The starting design was an antibody Fv of 225 residues, set against a patch of strands and loops on bacterial methionine–tRNA ligase. All structures and binding effects described here were inferred by computation, not observed in experiments.

Target sequence: MSEISFDDFLKVDIRVGKVVRAEPYPEARKPAIKMWIDFGDEIGERRTSAQITAHYDPMTLVGKQVMAVVNFPPRQIGKFMSEVLVLGLPDDKGEIVLIGPDGEVPTGGRMH

Starting design: VH: QITLKESGPTLVKPTQTLTLTCTVSGFDLTKMPIHWIRQPPGKALEWLGVIFTSDYKVYNAAFMSRLTITKDNSKNQVVLTMNNMDPVDTATYYCARTGLRIFGFLYWGQGTLVTVSS VL: DIQMTQSPSSLSASVGDRVTITCKASQDVSRDLAWYQQKPGKAPKLLIYDASNRATGVPDRFSGSGYGTDFTFTISSLQPEDIATYFCQQSWVQPYTFGQGTKLEIK

The two are predicted to dock like this:
Amino acid sequence: MSEISFDDFLKVDIRVGKVVRAEPYPEARKPAIKMWIDFGDEIGERRTSAQITAHYDPMTLVGKQVMAVVNFPPRQIGKFMSEVLVLGLPDDKGEIVLIGPDGEVPTGGRMH
Amino acid sequence: QITLKESGPTLVKPTQTLTLTCTVSGFDLTKMPIHWIRQPPGKALEWLGVIFTSDYKVYNAAFMSRLTITKDNSKNQVVLTMNNMDPVDTATYYCARTGLRIFGFLYWGQGTLVTVSS
Amino acid sequence: DIQMTQSPSSLSASVGDRVTITCKASQDVSRDLAWYQQKPGKAPKLLIYDASNRATGVPDRFSGSGYGTDFTFTISSLQPEDIATYFCQQSWVQPYTFGQGTKLEIK
């Protein structure tokens, strides 16, 4: 296991965002959900998709605070460009549980 | 004030390479993608491609064999290069940006008409 | 690619008239539909985004509606300065595609 510096850690820009819109994404290879996430006034709103249909649906995602990497290159998911990477962990069955703040925090805050 | 401005040649001969520069101000290129869109005279707008903040690019498949988009963040410039120009490529070329929370093209350059003829 | 088909292709109306333009997408684009105004020699101007939201500074006589494949753009009371070409654009999937436009003239 290689050690990293604090500067290396800060190269990954992880922000709190709030989901403002979510919709099914049936064109994706595996079932997915499109999300529009507000990251505050500096970054604004970004689009993404994630394979999270086991635990989430579009209606319950709106208003949820999530954590995302905002400085990755966008990824092509079907014809849709996913602009951020929403963070999650697999549960015992390998289904994704999203990461978010333990309590409400200002939208757009950077993790450190 | 956010502005975009296209510059480059207005007349290009068939088979030549077109190079257009979009100069931006009022925002940081490291924070917003820039799109290129063209409009042939009397015809619909055609989306050409986008360069993201990370320099990742997506091109319209109809043009991708001839199209390159690059940028220089320190100069606030995005450059469109299109090879092997043909008279059908005669169009007004625009660079454009979406709004911060608006997924429509809120900011456009004034456009530059590029005529491809002998 | 998603084809955007506008109707009508041209329209002539009087000041004060209600004007309606339609846009059909060849497949479902949810509400990811924008409307633009373009005057001769000028860049397009965004009027409506997300099918029904007016962009900042756009007069309230301009409105949009629709979802999925069928969208409508309305000018409630036509003004002389509204002479322009109007077109729709989908942003659901790349490549983003535009309607061929509706040329609006005043009688």
């Amino acid at each position: 296991m290689s050690e990293i510096s604090f500067d290396d850690f800060l190269k990954v820009d992880i922000r709190v965002g709030k989901v403002v819109r979510a919709e099914p994404y049936p064109e994706a290879r595996k079932p997915a959900i499109k999300m529009w996430i507000d990251f505050g006034d500096e970054i604004g709103e970004r689009r993404t998709s994630a394979q999270i249909t086991a635990h989430y649906d579009p209606m319950t995602l709106v208003g949820k605070q999530v954590m995302a990497v905002v400085n990755f290159p966008p990824r092509q998911i079907g014809k849709f460009m996913s602009e951020v990477l929403v963070l999650g962990l697999p549960d015992d069955k390998g289904e994704i549980v999203l990461i978010g703040p333990d309590g409400e925090v200002p939208t757009g805050g950077r993790m450190h | 004030q956010i502005t975009l401005k296209e510059s480059g040649p207005t007349l290009v001969k068939p088979t030549q390479t077109l190079t257009l520069t979009c100069t931006v101000s009022g925002f940081d290129l490291t924070k917003m993608p820039i799109h290129w869109i063209r409009q042939p005279p009397g015809k619909a707008l055609e989306w050409l491609g986008v360069i993201f903040t990370s320099d990742y690019k997506v091109y319209n498949a109809a043009f991708m064999s001839r199209l390159t988009i690059t940028k220089d963040n320190s100069k606030n410039q995005v450059v469109l290069t299109m090879n092997n120009m043909d008279p059908v490529d005669t169009a007004t070329y625009y660079c454009a940006r979406t709004g911060l929370r608006i997924f429509g093209f809120l900011y456009w350059g004034q456009g530059t008409l590029v005529t491809v003829s002998s | 690619d998603i084809q955007m088909t506008q109707s009508p292709s041209s329209l002539s109306a009087s000041v004060g008239d209600r004007v309606t333009i339609t846009c059909k997408a060849s497949q479902d684009v949810s509400r990811d539909l924008a409307w633009y105004q373009q005057k001769p020699g000028k860049a397009p101007k965004l009027l409506i985004y997300d099918a029904s939201n007016r962009a900042t500074g756009v007069p309230d006589r301009f409105s949009g509606s629709g979802y999925g494949t069928d969208f409508t753009f309305t000018i409630s009371s036509l003004q002389p300065e509204d002479i322009a070409t109007y077109f729709c654009q989908q942003s659901w999937v790349q490549p983003y595609t535009f309607g061929q436009g509706t040329k609006l003239e005043i009688k």

Residues are numbered sequentially along each chain, not by an antibody scheme, and binder residues are marked VH or VL. In CDR-H3, VH Leu100 and Arg101 lay along the target's acidic stretch from Asp38 to Glu45, while VH Phe103 rested on target Trp36, Glu45 and Arg47. VH Lys31 reached the same acidic stretch from CDR-H1, and CDR-H2 covered a nonpolar patch formed by target Pro73, Pro74 and Met81. The VL loops faced a more basic surface that included target Arg21, Lys34, Arg47 and Lys79. Each mutant was made from the best design so far, the incumbent, and compared with it.

Carrying valine in place of VH Leu100, the first mutant was predicted to bind far worse than the starting design. The leucine had lain against target Asp41, Ile43 and Gly44 and shared a main-chain hydrogen bond with Glu45. The mutant could not be placed reliably. Valine is shorter and branches closer to the backbone, so it may have both missed the target loop and strained that bond.

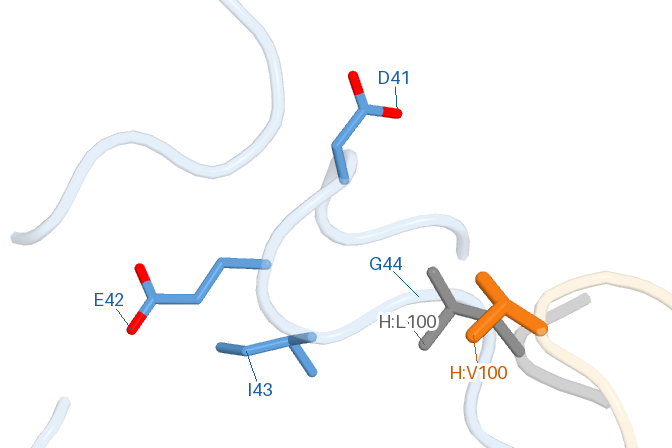
Valine (orange) in place of VH Leu100 (gray), overlaid on the incumbent's pose, with target Asp41, Glu42, Ile43 and Gly44 in blue. Throughout, dashed lines are the polar contacts of just the one model drawn; some don't hold up in repeat predictions, and the text doesn't count them.

Predicted affinity with lysine in place of VH Arg101 turned out lower. The arginine had formed salt bridges with target Asp38 and Asp41, donated a hydrogen bond to the Gly40 backbone and leaned on Glu45. No dependable pose emerged for the mutant. Because lysine kept the positive charge, the result suggested that arginine's broad guanidinium group, which can engage several acceptors at once, also mattered.

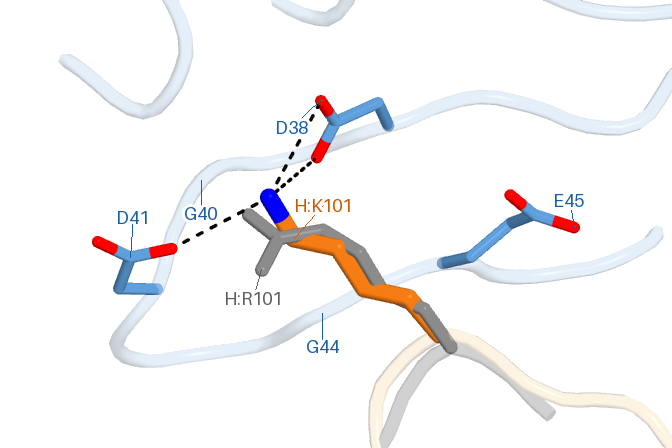
Lysine in place of VH Arg101, with target Asp38, Gly40, Asp41 and Glu45.

With glycine in place of VL Ser91, computed affinity for the target fell. This CDR-L3 serine had bonded to target Arg47 through its backbone, which glycine could in principle also do. The mutant's placement was uncertain, but glycine's flexibility may have loosened the loop that presented the hydrogen bond.

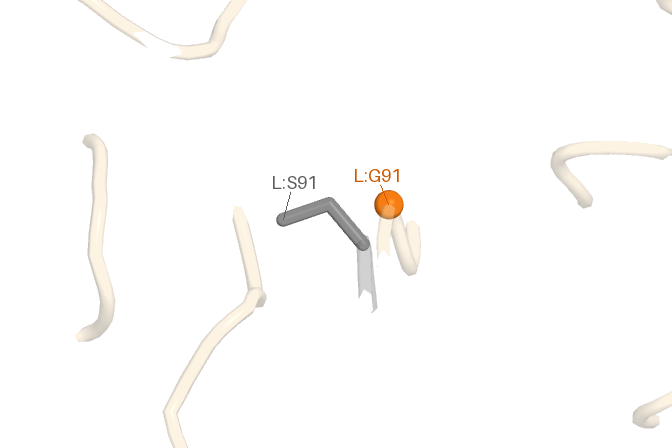
Glycine in place of VL Ser91, with no target residue near enough to be drawn.

In terms of predicted binding, aspartate in place of VH Lys31 was a large step backward. The lysine had paired with target Glu42 and made a backbone hydrogen bond to Arg46. Although the mutant had no trustworthy pose, reversing the charge probably replaced a salt bridge with repulsion from the acidic loop.

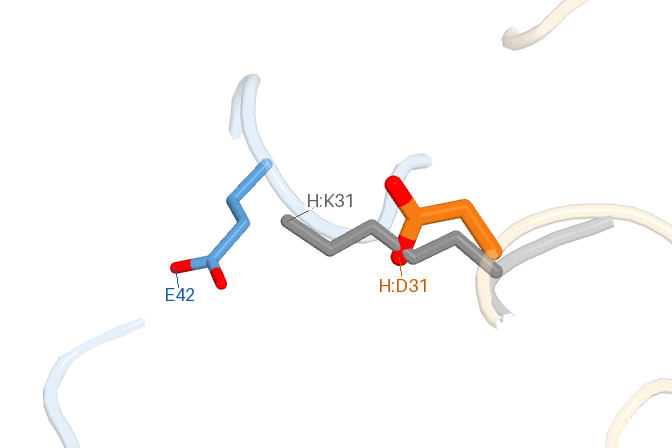
Aspartate in place of VH Lys31, overlaid on the incumbent's pose beside target Glu42.

Once valine was introduced in place of VH Phe52, the modelled binder became neither appreciably tighter nor weaker. Like the phenylalanine, the valine sat in CDR-H2 against target Pro74 and Met81, so a smaller nonpolar group apparently sufficed for those contacts. Elsewhere, VL Gln94 gained a hydrogen bond to target Gln76, while VH Ser54 lost contact with target Pro73. The starting design remained the incumbent.

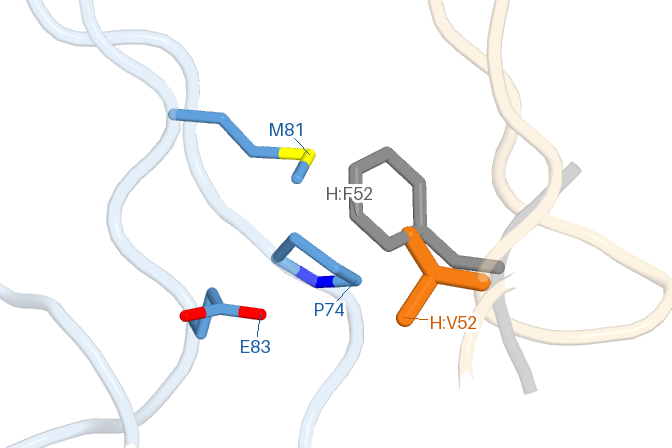
Valine in place of VH Phe52, with target Pro74, Met81 and Glu83.

According to the prediction, tyrosine in place of VL Trp92 made the binder better at holding the target. The CDR-L3 tryptophan had covered target Glu23, Lys34 and Trp36, with a backbone hydrogen bond to Lys34. The tyrosine hydrogen-bonded to Lys34 and directed a backbone bond to target Arg47. A smaller ring with a polar tip may have suited these charged surroundings better than the bulky indole. This mutant became the incumbent.

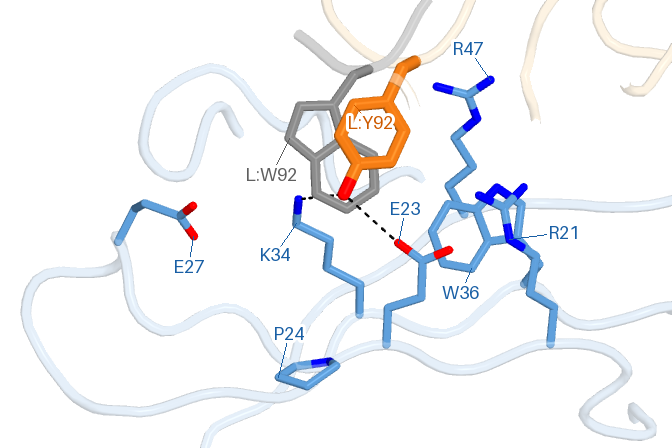
Tyrosine in place of VL Trp92, with target Glu23, Lys34, Trp36 and Arg47.

Carrying histidine in place of VH Arg101, the binder was expected to bind far worse than the new incumbent. The arginine had still held target Asp38, Asp41 and the Gly40 backbone, whereas the mutant's contacts could not be assigned with confidence. Shorter and mostly uncharged at neutral pH, histidine was probably unable to replace the salt bridges.

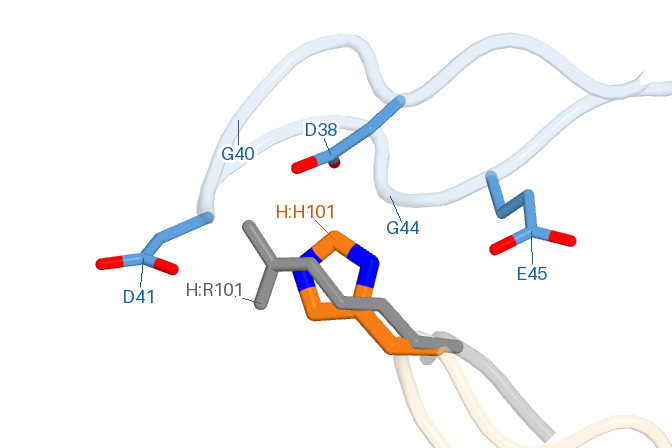
Histidine in place of VH Arg101, overlaid on the incumbent's pose near target Asp38, Gly40 and Asp41.

Computed affinity with tyrosine in place of VH Phe52 turned out far higher. Both rings rested on target Pro74, so the contacts did not explain the gain. The added hydroxyl may have suited the edge of the nonpolar patch, but no hydrogen bond to the target was identified for it. The substitution was carried forward alongside VL Tyr92.

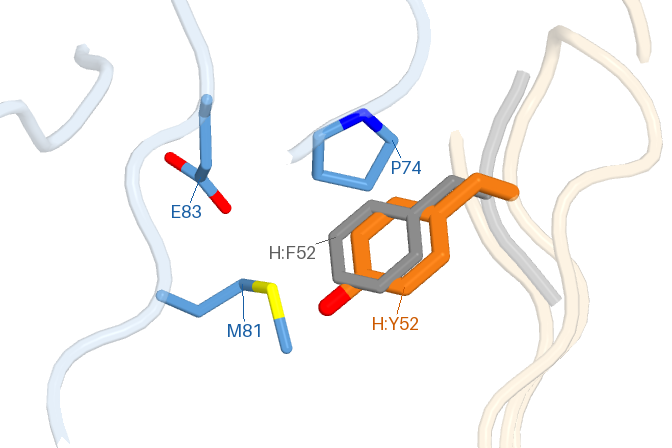
Tyrosine in place of VH Phe52, with target Pro74, Met81 and Glu83.

With histidine in place of VH Arg101, now in the design bearing both new tyrosines, predicted affinity fell sharply. The histidine lay only against target Gly44. Gone were the salt bridges to Asp38 and Asp41, the hydrogen bond to Gly40 and the packing against Asp38 and Glu45, which supported the inference that this site needed both reach and charge.

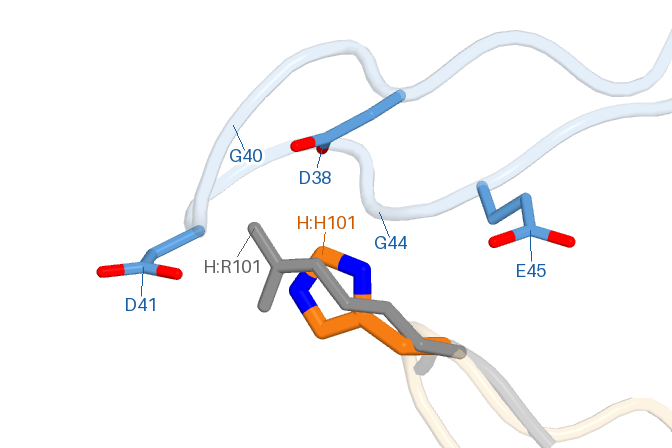
Histidine in place of VH Arg101, with target Asp38, Asp41, Gly44 and Glu45.

For modelled binding, tryptophan in place of VH Tyr56 was a major setback relative to the incumbent. Either CDR-H2 side chain lay on target Pro73 and Pro74, leaving the loss unexplained by the contacts. Aromatic rings often stack well on proline, but this site may have depended on tyrosine's particular shape or its hydroxyl.

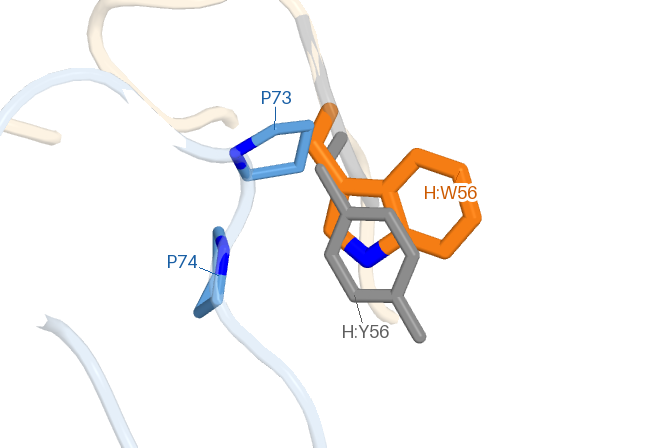
Tryptophan in place of VH Tyr56, with target Pro73 and Pro74.

Once arginine stood in place of VH Ser54, the design became a weaker binder in the prediction. The small CDR-H2 serine had fitted against target Pro73, while the arginine lay against Asn71 and formed no salt bridge. A long, charged side chain seemed to gain little beside this uncharged part of the target.

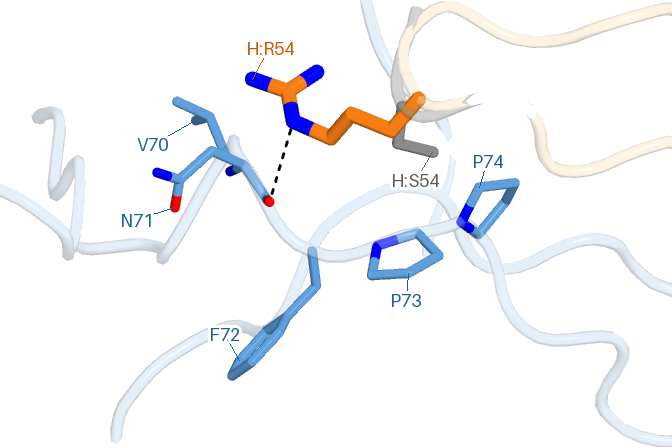
Arginine in place of VH Ser54, with target Asn71, Phe72 and Pro73.

According to the calculation, proline in place of VH Val58 made the binder much worse at holding the target. The valine had only grazed target Met81, and the proline kept no consistent contact. So marginal a contact hardly accounted for the outcome. Proline restricts the backbone and lacks an amide hydrogen, so it may instead have distorted CDR-H2.

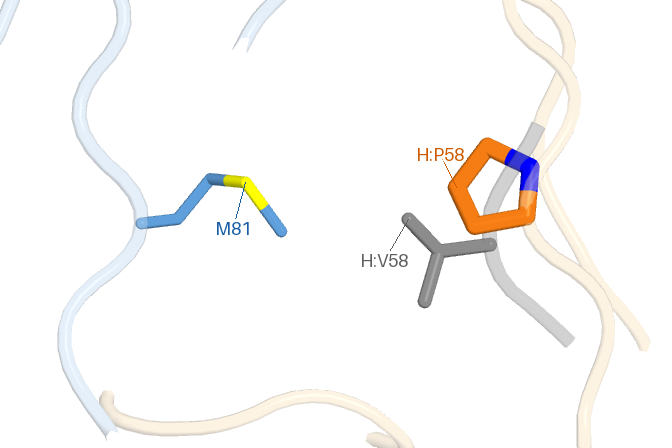
Proline in place of VH Val58, with target Met81.

Carrying tyrosine in place of VH Ser54, the binder was predicted to bind worse than the incumbent. Like arginine, tyrosine exchanged target Pro73 for Asn71, again suggesting that a large side chain fitted poorly. VL Asp28 also came close to target Glu27, and repulsion between the two acids may have contributed.

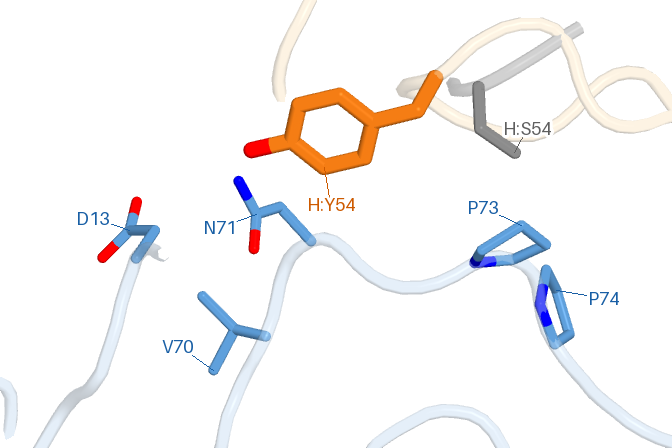
Tyrosine in place of VH Ser54, with target Asn71, Pro73 and Pro74.

Modelled affinity with asparagine in place of VL Asp32 turned out far lower. This CDR-L1 aspartate had formed salt bridges with target Arg21 and Arg47, and without it the binder's position was poorly defined. Since asparagine is almost the same size but neutral, loss of the negative charge was the likeliest cause.

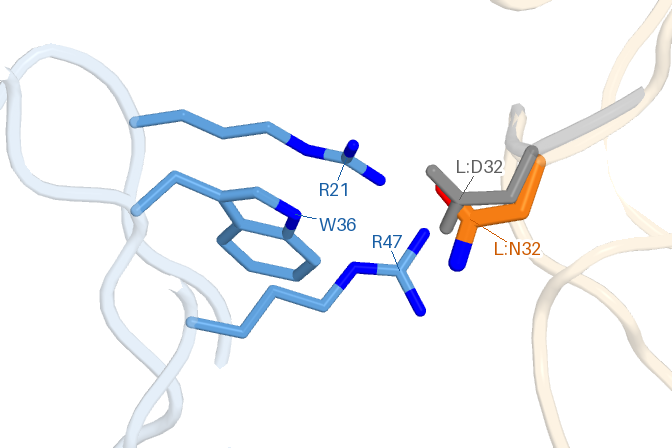
Asparagine in place of VL Asp32, overlaid on the incumbent's pose near target Arg21, Trp36 and Arg47.

With tryptophan in place of VH Ser54, the binder's expected affinity fell. The indole kept the contact with target Pro73 and spread over Asn71, Phe72 and Pro74. In addition, VL Tyr92 met target Phe80 and VL Gln94 met target Met81. These extra contacts did not explain a loss, but together with the arginine and tyrosine mutants, the result suggested that bulk at this position was costly even when Pro73 stayed covered.

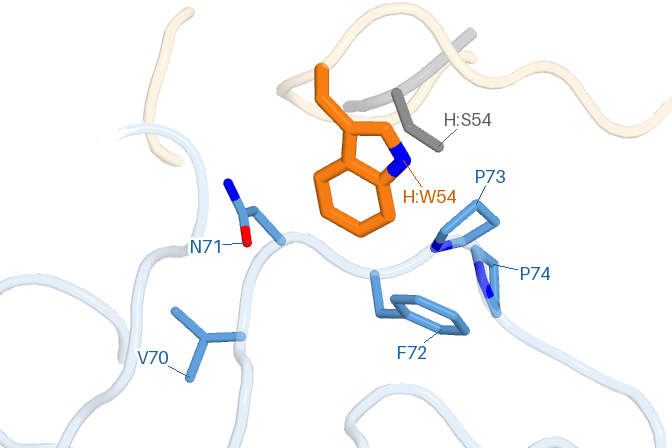
Tryptophan in place of VH Ser54, with target Asn71, Phe72, Pro73 and Pro74.

In terms of computed binding, asparagine in place of VH Arg101 was a long step backward from the incumbent. The mutant yielded no reliable arrangement on the target. A short, neutral amide can donate hydrogen bonds, but it presumably could not stand in for arginine's ion pairs with target Asp38 and Asp41 or its reach to Gly40.

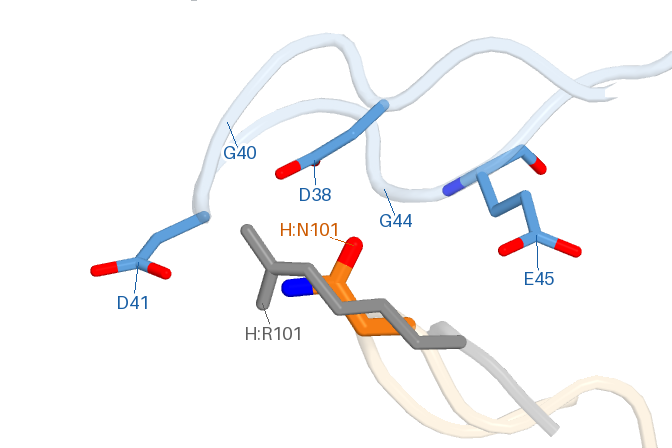
Asparagine in place of VH Arg101, with target Asp38, Gly40 and Asp41.

Once glutamate was introduced in place of VL Gln27, the design became a tighter binder in the model. The CDR-L1 glutamine had merely brushed target Lys79, whereas the glutamate formed a salt bridge with it. The two side chains are nearly alike in shape, so the new charge pairing was the probable source of the gain. The substitution was kept in the incumbent.

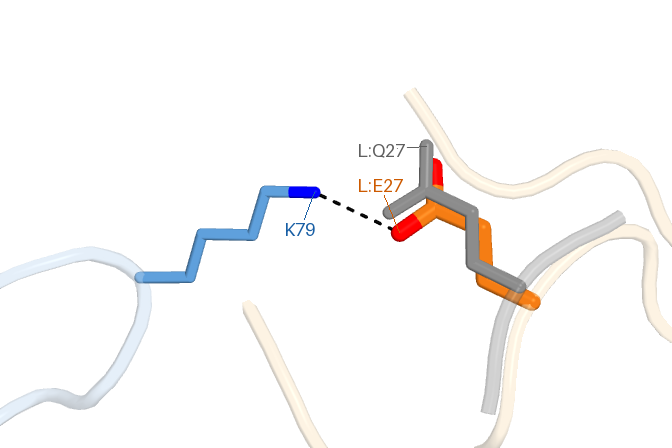
Glutamate in place of VL Gln27, with target Lys79.

According to the prediction, glycine in place of VH Arg101 left the binder far worse at holding the target. It removed the entire side chain that had engaged target Asp38, Gly40, Asp41 and Glu45, and the mutant could not be positioned with any certainty. Those lost interactions were the likely cause, perhaps compounded by a more mobile CDR-H3.

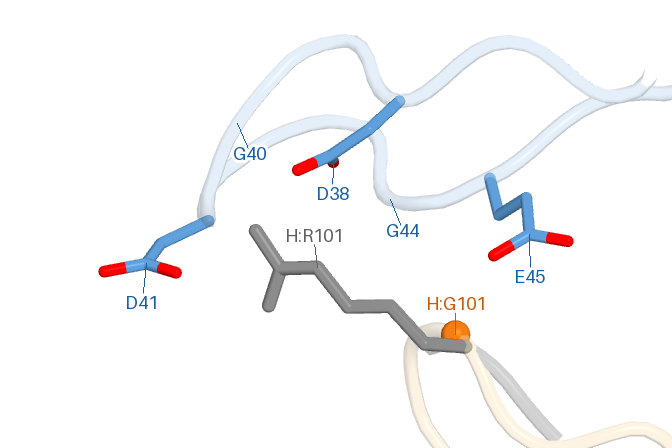
Glycine in place of VH Arg101, overlaid on the incumbent's pose near target Asp38, Gly40, Asp41 and Glu45.

The best design of the series carried tyrosine in place of VH Phe52, tyrosine in place of VL Trp92 and glutamate in place of VL Gln27. It was predicted to bind far better than the starting design, and its interface was modelled with confidence.

Its sequence was: VH: QITLKESGPTLVKPTQTLTLTCTVSGFDLTKMPIHWIRQPPGKALEWLGVIYTSDYKVYNAAFMSRLTITKDNSKNQVVLTMNNMDPVDTATYYCARTGLRIFGFLYWGQGTLVTVSS VL: DIQMTQSPSSLSASVGDRVTITCKASEDVSRDLAWYQQKPGKAPKLLIYDASNRATGVPDRFSGSGYGTDFTFTISSLQPEDIATYFCQQSYVQPYTFGQGTKLEIK

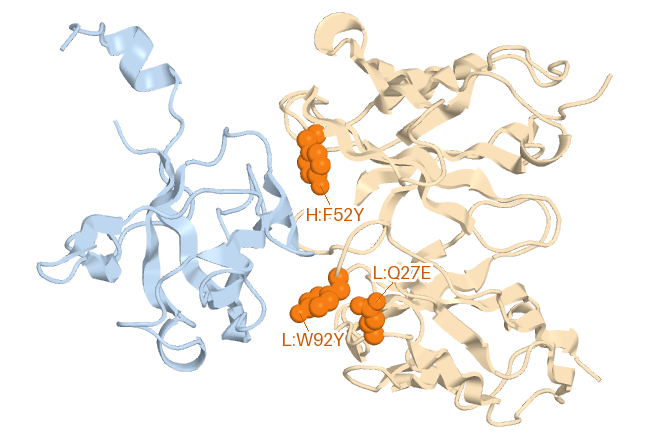
The whole final complex, with the target in pale blue, the binder in pale orange and the side chains that differ from the start as orange spheres.

Overall, the predictions favored a binder that matched the target's two oppositely charged regions. The acidic stretch called for positive side chains, with VH Lys31 at target Glu42 and VH Arg101 at target Asp38 and Asp41, where even lysine fell short. Beside them, leucine was preferred to valine at VH position 100, and VH Phe103, which was never varied, remained against target Trp36, Glu45 and Arg47. The basic surface called for acids, with VL Asp32 at target Arg21 and Arg47 and VL Glu27 at target Lys79.

Tyrosine was the favored aromatic residue wherever it was compared with another. VH Tyr52 and Tyr56 covered the target's proline pair, and in the best design VL Tyr92 hydrogen-bonded to target Glu23 and Lys34 while resting on Trp36. At VH position 54, the small serine outranked every larger residue tried, including one that touched more of the target. The predictions argued against neutralizing or reversing the paired charges, enlarging VH Ser54 or Tyr56, and altering backbone freedom with glycine in place of VL Ser91 or proline in place of VH Val58.